The binder covers a surface of an NTR domain-containing protein from Dreissena polymorpha that is formed by a charged and partly nonpolar helical stretch, a neighboring strand with the loop and helix that follow it, and a further loop at the edge.

Target sequence: MVVKISSEKDAVKRRKLRRPVEALMDYACNFEKANFVVRVKVTKVGYNSRTEVQFARALIEETALQGDQLMREGDDMEFEWPLTCTQPELTVGKTYYIIAKDGTSFNEGYGMTRVRYQLTGTALVIDPEFKSLLRIVMNNFVKELKKNNGCKN

Starting binder, a 69-residue minibinder: QETEEERTAESKRAFVELLRELVEEAELPPFSQLIEEVEDADSEDDAQPLFLRILAALSTASADALLRQ

At the start, the binder's helix 1 lies against target K16 to P20 and K131 to L134. Its helix 3 runs from target R19 past A23, L24 and Y27 to L124 and T86. All structures and effects on binding here are computed, reflecting how a structure prediction model judges the interface, and none is measured. Each trial mutates the incumbent, the best design so far. Mutations always refer to the binder.

## Trial 1

F15H/L18R/L22K replaces nonpolar residues along helix 1. F15 rests on target R19 and P20, L18 on target L17, P20 and L133, and L22 on target K131 and L134. The result is a large predicted loss, and the starting design stays. The variant cannot be placed reliably on the target. Polar and cationic side chains probably suit this greasy patch poorly, especially beside the target's own positive charges.

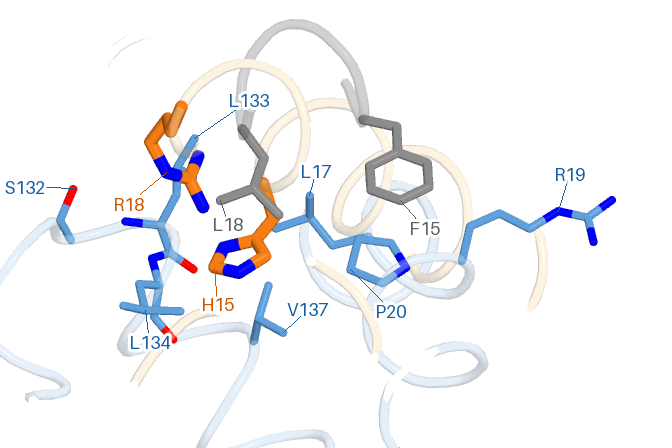
L18R and F15H overlaid on the incumbent's pose near target L17, R19, P20 and L133, with old side chains gray, new ones orange and target residues blue. Throughout, dashed lines are the polar contacts of just the one model drawn; the description keeps to bonds found in a majority of the models.

## Trial 2

E10D/Q48R shortens a helix 1 acid that lies against target K16 and replaces a helix 3 glutamine that lies against target A23. The pair is computed to be favorable and becomes the incumbent. D10 has no consistent contact, while R48 still rests on A23 and adds a salt bridge to target D26. That charge pairing is the likely benefit, although neither mutation is tested alone.

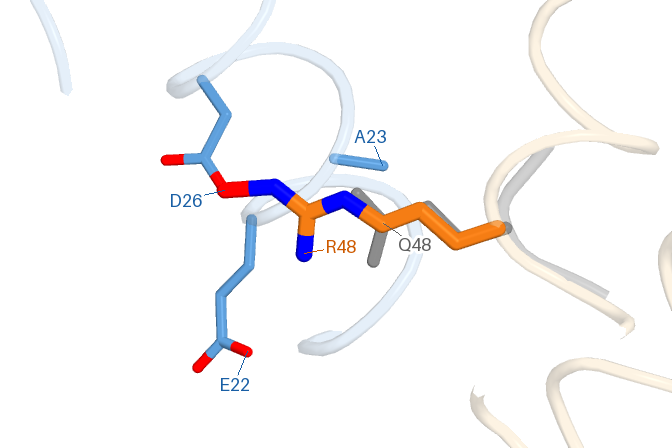
Q48R beside target E22, A23 and D26.

## Trial 3

R7N/S62Q removes a helix 1 arginine that sits near the like charge of target R15 and enlarges a helix 4 serine with no regular target contact. A large predicted loss follows, with no dependable binding position. Relieving repulsion would ordinarily help, so the contacts do not explain this.

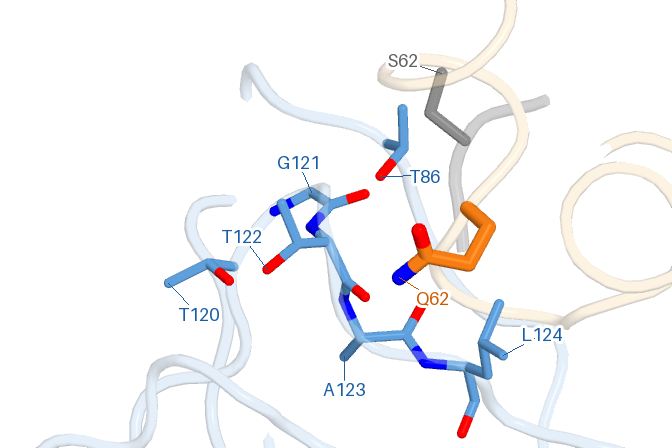
S62Q overlaid on the incumbent's pose near target T86, G121 and L124.

## Trial 4

In S11K/E25M/R48F, helix 1 residue S11 starts out hydrogen-bonded to target R19, loop residue E25 paired with target K131, and R48 resting on target A23 and paired with D26. The set is computed to be strongly unfavorable, and the model finds no convincing placement. Losing the salt bridges while putting a lysine near R19 plausibly spoils the charge match.

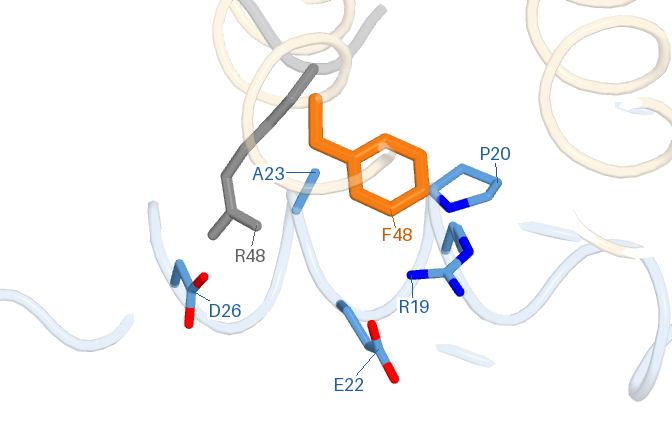
R48F overlaid on the incumbent's pose near target E22, A23 and D26.

## Trial 5

D40A/P49I/L58F alters D40 in helix 2 and P49 in helix 3, neither in steady contact with the target, along with L58, which lies against target F130. This brings a large predicted gain, and all three mutations are carried forward. I49 packs against target Y27 and F31, whereas A40 stays off the interface and F58 only grazes F130. The binder also shifts: its E2 and D10 form salt bridges with target R19, and its A14 moves from target K16 to R19, while its S11 loses the hydrogen bond to R19. Covering the aromatic rings is a likely contributor, and removing a proline may steady helix 3, but the credit cannot be divided.

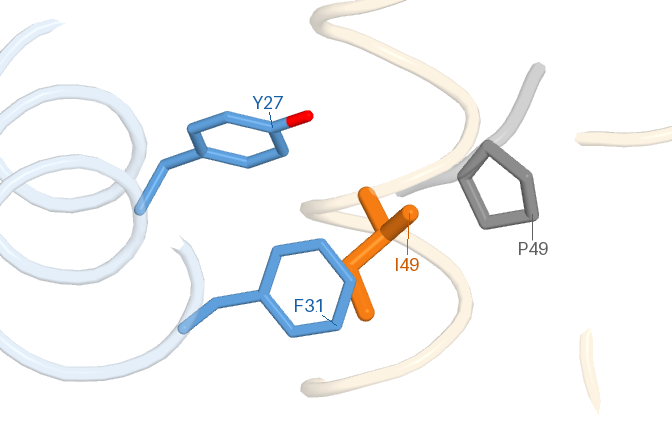
P49I beside target Y27 and F31, with the old binder overlaid on the new pose.

## Trial 6

E2L/I49S/T60G changes E2, paired with target R19; I49, on target Y27 and F31; and T60, a helix 3 residue now against target P88 and Y96. The outcome is a large predicted loss. The binder moves, S49 leaves the aromatic pair, and L2 and G60 make only glancing contacts. Giving up a salt bridge together with packing at separate sites on helix 3 probably loosens the fit.

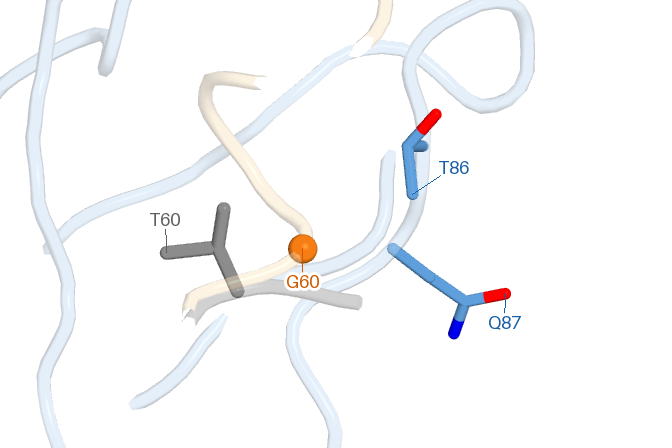
T60G near target T86 and Q87, with the old binder overlaid on the new pose.

## Trial 7

P30G/S59T changes a helix 2 proline with no regular target contact and a helix 3 serine that hydrogen-bonds to the backbone of target D127 and lies against D127 and F130. Together they are computed to be strongly unfavorable, leaving the binder's position uncertain. Glycine may make the fold too flexible, or threonine may crowd the site; this trial cannot tell which.

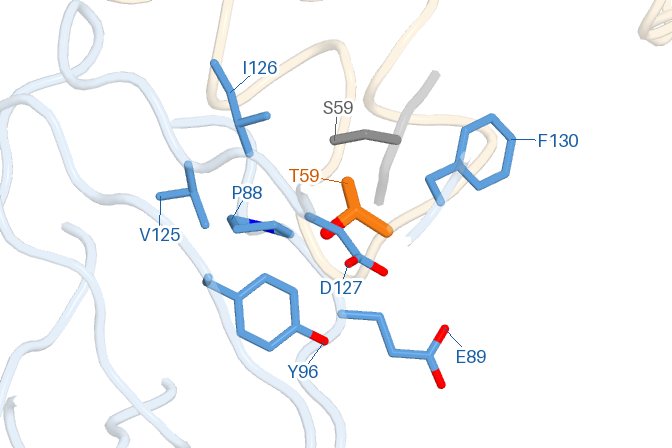
S59T overlaid on the incumbent's pose near target I126, D127 and F130.

## Trial 8

A14G/L18V/L22I trims or reshapes helix 1 side chains: A14 on target R19, L18 on target P20 and L133, and L22 on target K131. The predicted loss is large. G14 merely brushes target R15, V18 meets K16 instead of its former partners, and I22 touches F130 and K131. Binder F15 also loses target P20. Nonpolar character alone seems insufficient here, and glycine and beta-branched residues may also weaken the helix.

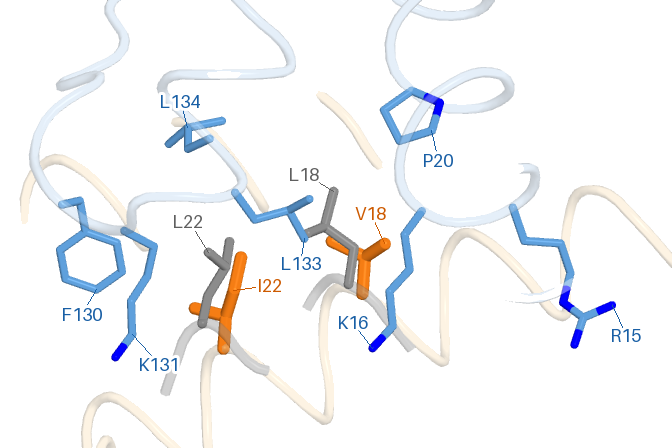
L22I and L18V among target K16, P20, F130, K131 and L133.

## Trial 9

R48N/L52F acts on helix 3, where R48 now bridges target E22 and D26, and L52 nestles among target A23, L24, Y27 and L124. The model gives a large predicted loss and no trustworthy arrangement of the complex. Asparagine is short and uncharged, so it cannot replace the salt bridges, and phenylalanine may be too bulky for the leucine's niche.

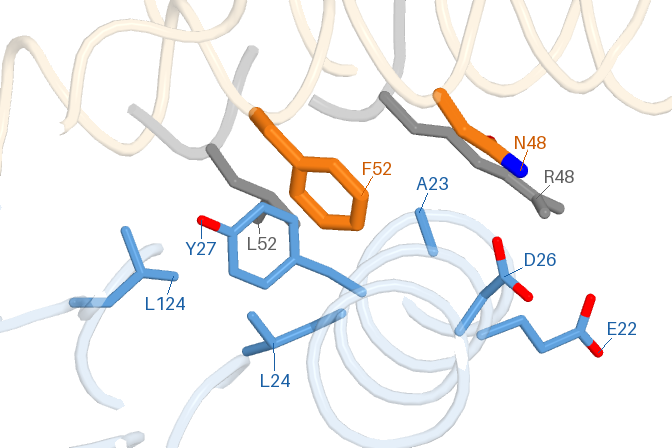
L52F and R48N overlaid on the incumbent's pose near target E22, L24, D26, Y27 and L124.

## Trial 10

S11N/F15H/L18I changes S11, which lies against target R19; F15, which covers target R19, P20 and A23; and L18, on target P20 and L133. The combination is computed to be strongly unfavorable. N11 hydrogen-bonds to R19, but H15 hardly reaches it, and I18 keeps only P20. Binder E2 also loses its salt bridge to R19. The new hydrogen bond apparently cannot make up for the thinner nonpolar packing.

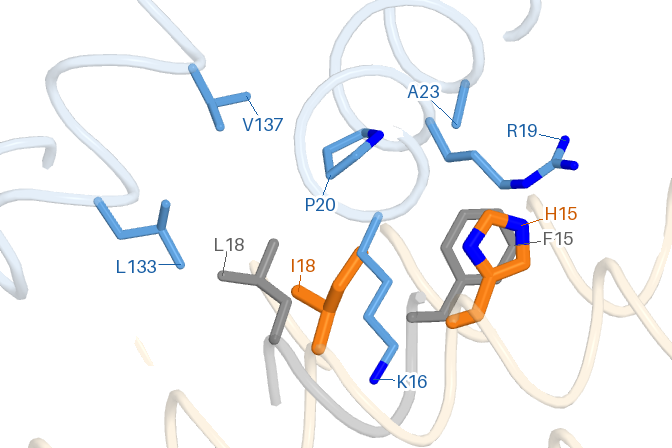
L18I and F15H beside target R19, P20, A23 and L133.

## Trial 11

D10E/S59T/T60G lengthens the acid paired with target R19, adds a methyl to the serine at target D127 and F130, and removes the side chain resting on target P88 and Y96. A large predicted loss results, and no placement is credible. T60G, shared with trial 6, is a suspect because it removes packing and adds flexibility, but it is not isolated.

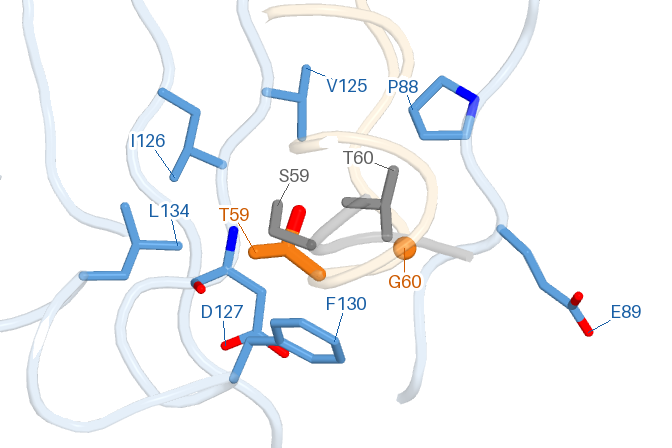
S59T and T60G overlaid on the incumbent's pose near target P88, D127 and F130.

## Trial 12

S11N/D45E/F51L modifies S11, against target R19, and two helix 3 residues: D45, near the like charge of target D26, and F51, on target P20 and A23. This is computed to be strongly unfavorable, with the binder's location unresolved. Leucine may cover less surface than the ring, and the longer acid may approach D26 more closely.

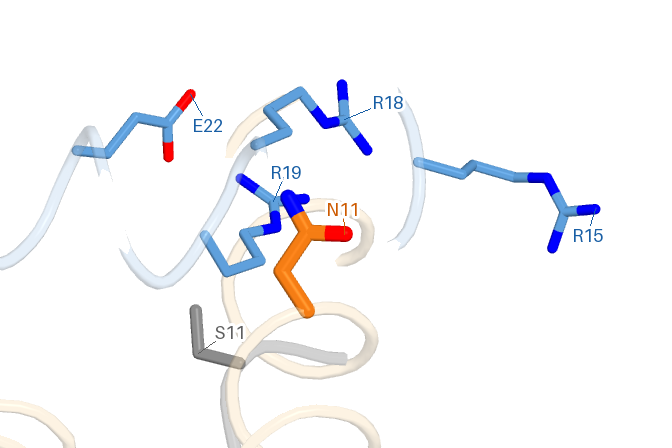
S11N overlaid on the incumbent's pose near target R15, R19 and E22.

## Trial 13

V16S/S59T pairs a helix 1 valine that has no steady target contact with the serine bonded to the backbone of target D127. The predicted effect is about neutral, so the incumbent stays. T59 preserves the hydrogen bond and the packing on target D127 and F130, S16 remains off the interface, and binder T60 gains a backbone hydrogen bond with target E89. Threonine evidently can fit, which points suspicion in trials 7 and 11 toward the other mutations.

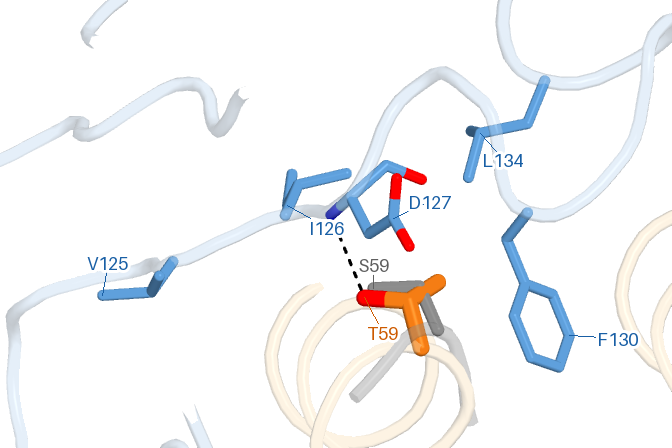
S59T beside target I126, D127 and F130.

## Trial 14

R48K/I49L exchanges the arginine bridging target E22 and D26 and the isoleucine on target Y27 and F31. Predicted binding is essentially unchanged, and neither mutation is adopted. K48 keeps the D26 salt bridge and touches target F31, though it no longer pairs with E22. L49 covers the same rings as before. A long cation followed by an aliphatic residue seems to matter more than their exact identities.

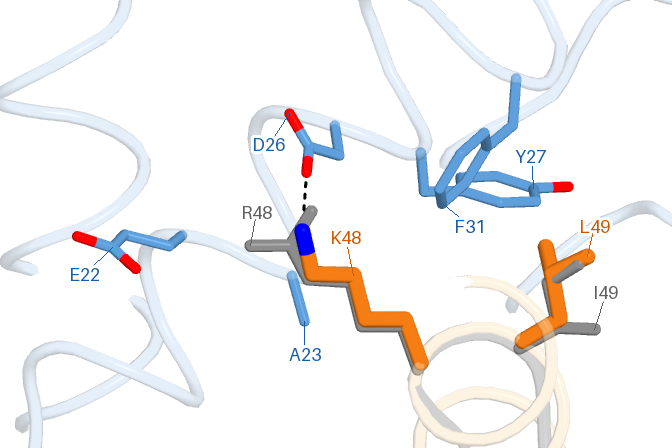
R48K and I49L beside target E22, D26, Y27 and F31.

## Trial 15

S11Y/V23S/I49D replaces S11, against target R19; loop residue V23, on target F130; and I49, on target Y27 and F31. It produces a large predicted loss. Y11 rests on R19 and hydrogen-bonds to target E22, but S23 and D49 hold no contacts, and binder R48 loses its bridge to E22. As in trial 6, a polar residue at 49 abandons the aromatic pair, and uncovering F130 probably adds to the cost.

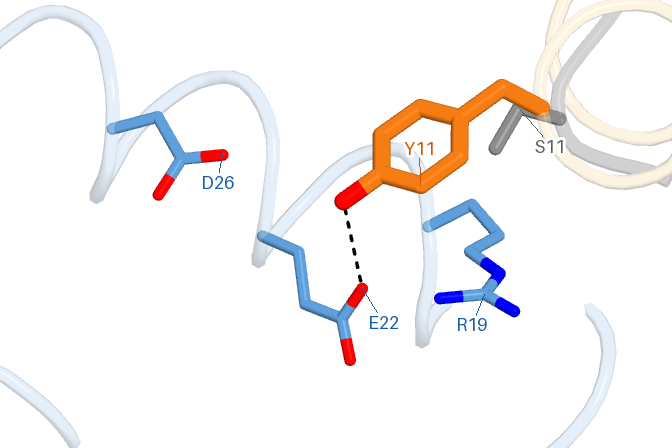
S11Y beside target R19, E22 and D26.

## Trial 16

R48Y/A56Q/T60F changes helix 3 at R48, paired with target E22 and D26; A56, just touching target L124 to I126; and T60, on target P88 and Y96. The trio is computed to be strongly unfavorable and yields no reliable complex. Tyrosine forfeits the charge pairing, and the larger residues at 56 and 60 may lack room.

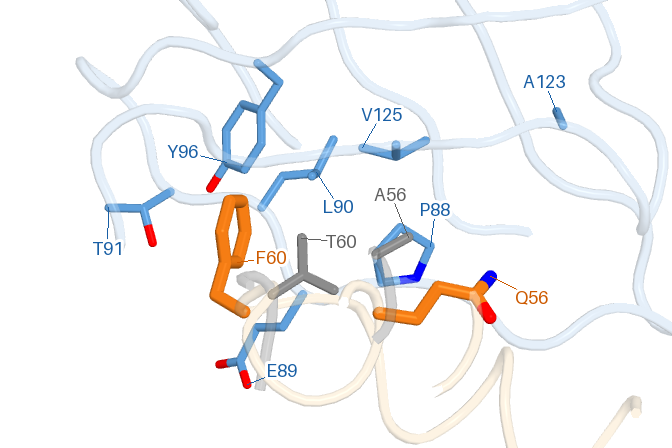
T60F and A56Q overlaid on the incumbent's pose near target P88, Y96 and V125.

## Trial 17

R53A/A65L involves marginal contacts: R53 in helix 3 brushes target Y27, G121 and L124, and A65 in helix 4 brushes target T86. The result is a predicted loss, clear but not large. Neither new residue keeps a steady contact. Such light touches explain little, and an effect on the binder's own fold is possible.

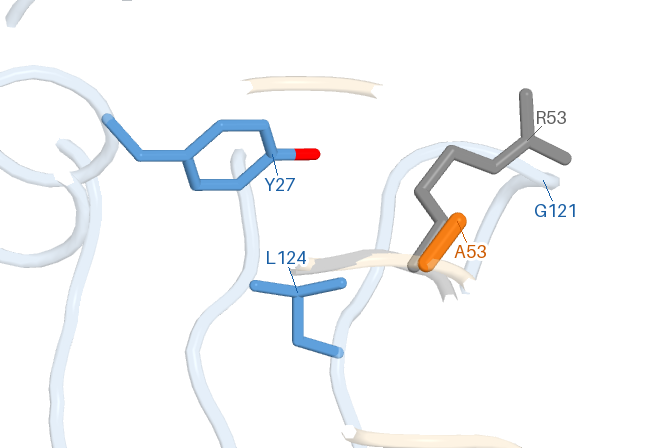
R53A near target Y27, G121 and L124.

## Trial 18

F51G/A56F removes the ring lying on target P20 and A23 and introduces one where alanine skims target L124 to I126. The predicted loss is large, and the model cannot settle on a binding position. Glycine likely leaves a gap and weakens helix 3, while phenylalanine may collide with the target strand.

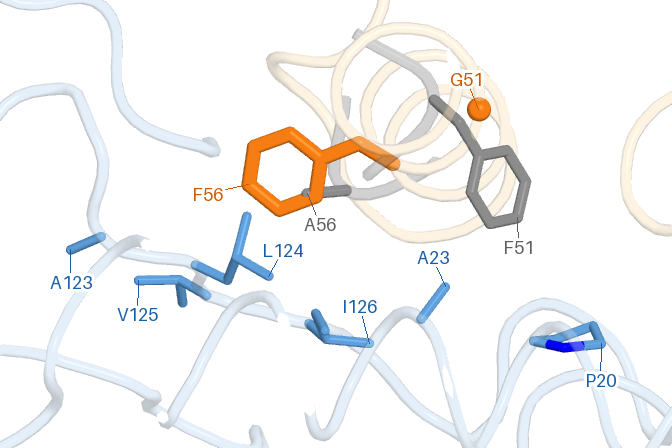
A56F and F51G overlaid on the incumbent's pose near target P20, A23, L124 and I126.

## What the target wants

The best design is the one from trial 5, carrying E10D/D40A/Q48R/P49I/L58F. Its interface is confidently modelled, and it represents a large predicted gain over the start.

Final sequence: QETEEERTADSKRAFVELLRELVEEAELPPFSQLIEEVEAADSEDDARILFLRILAAFSTASADALLRQ

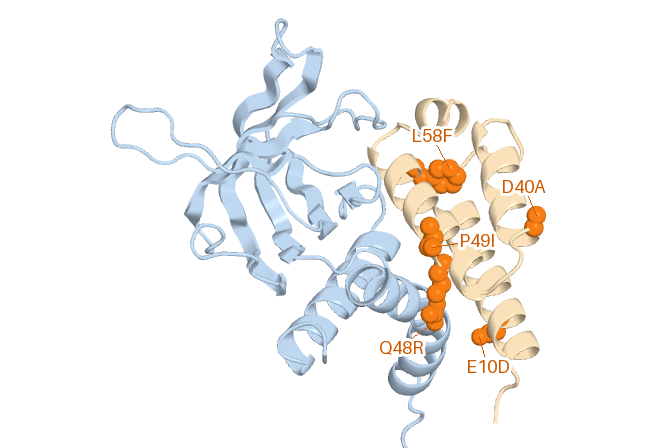
The final complex, with the target pale blue, the binder pale orange and side chains that differ from the start as orange spheres.

The predictions favor a nonpolar center bordered by matched charges, though every trial combines mutations, so single-position preferences are inferences. Binder F15, L18, F51 and L52 cover target P20, A23, L24, L124 and L133, while binder L22, V23 and L55 meet target K131, F130 and L134. Position 49 suits isoleucine or leucine against target Y27 and F31.

Around this center, the predictions favor arginine or lysine at binder position 48 for target D26, and the best design offers acids at 2 and 10 to target R19. Serine or threonine at 59 supplies a hydroxyl for the backbone of target D127, and threonine at 60 fits against target P88 and Y96.

The changes to avoid, judging by their presence in predicted losses, are polar residues at binder positions 15, 18, 22, 23 and 49, a neutral residue in place of the cation at 48, beta-branching at 18, smaller side chains at 51, extra bulk at 52, 56 or 60, and glycine within the helices.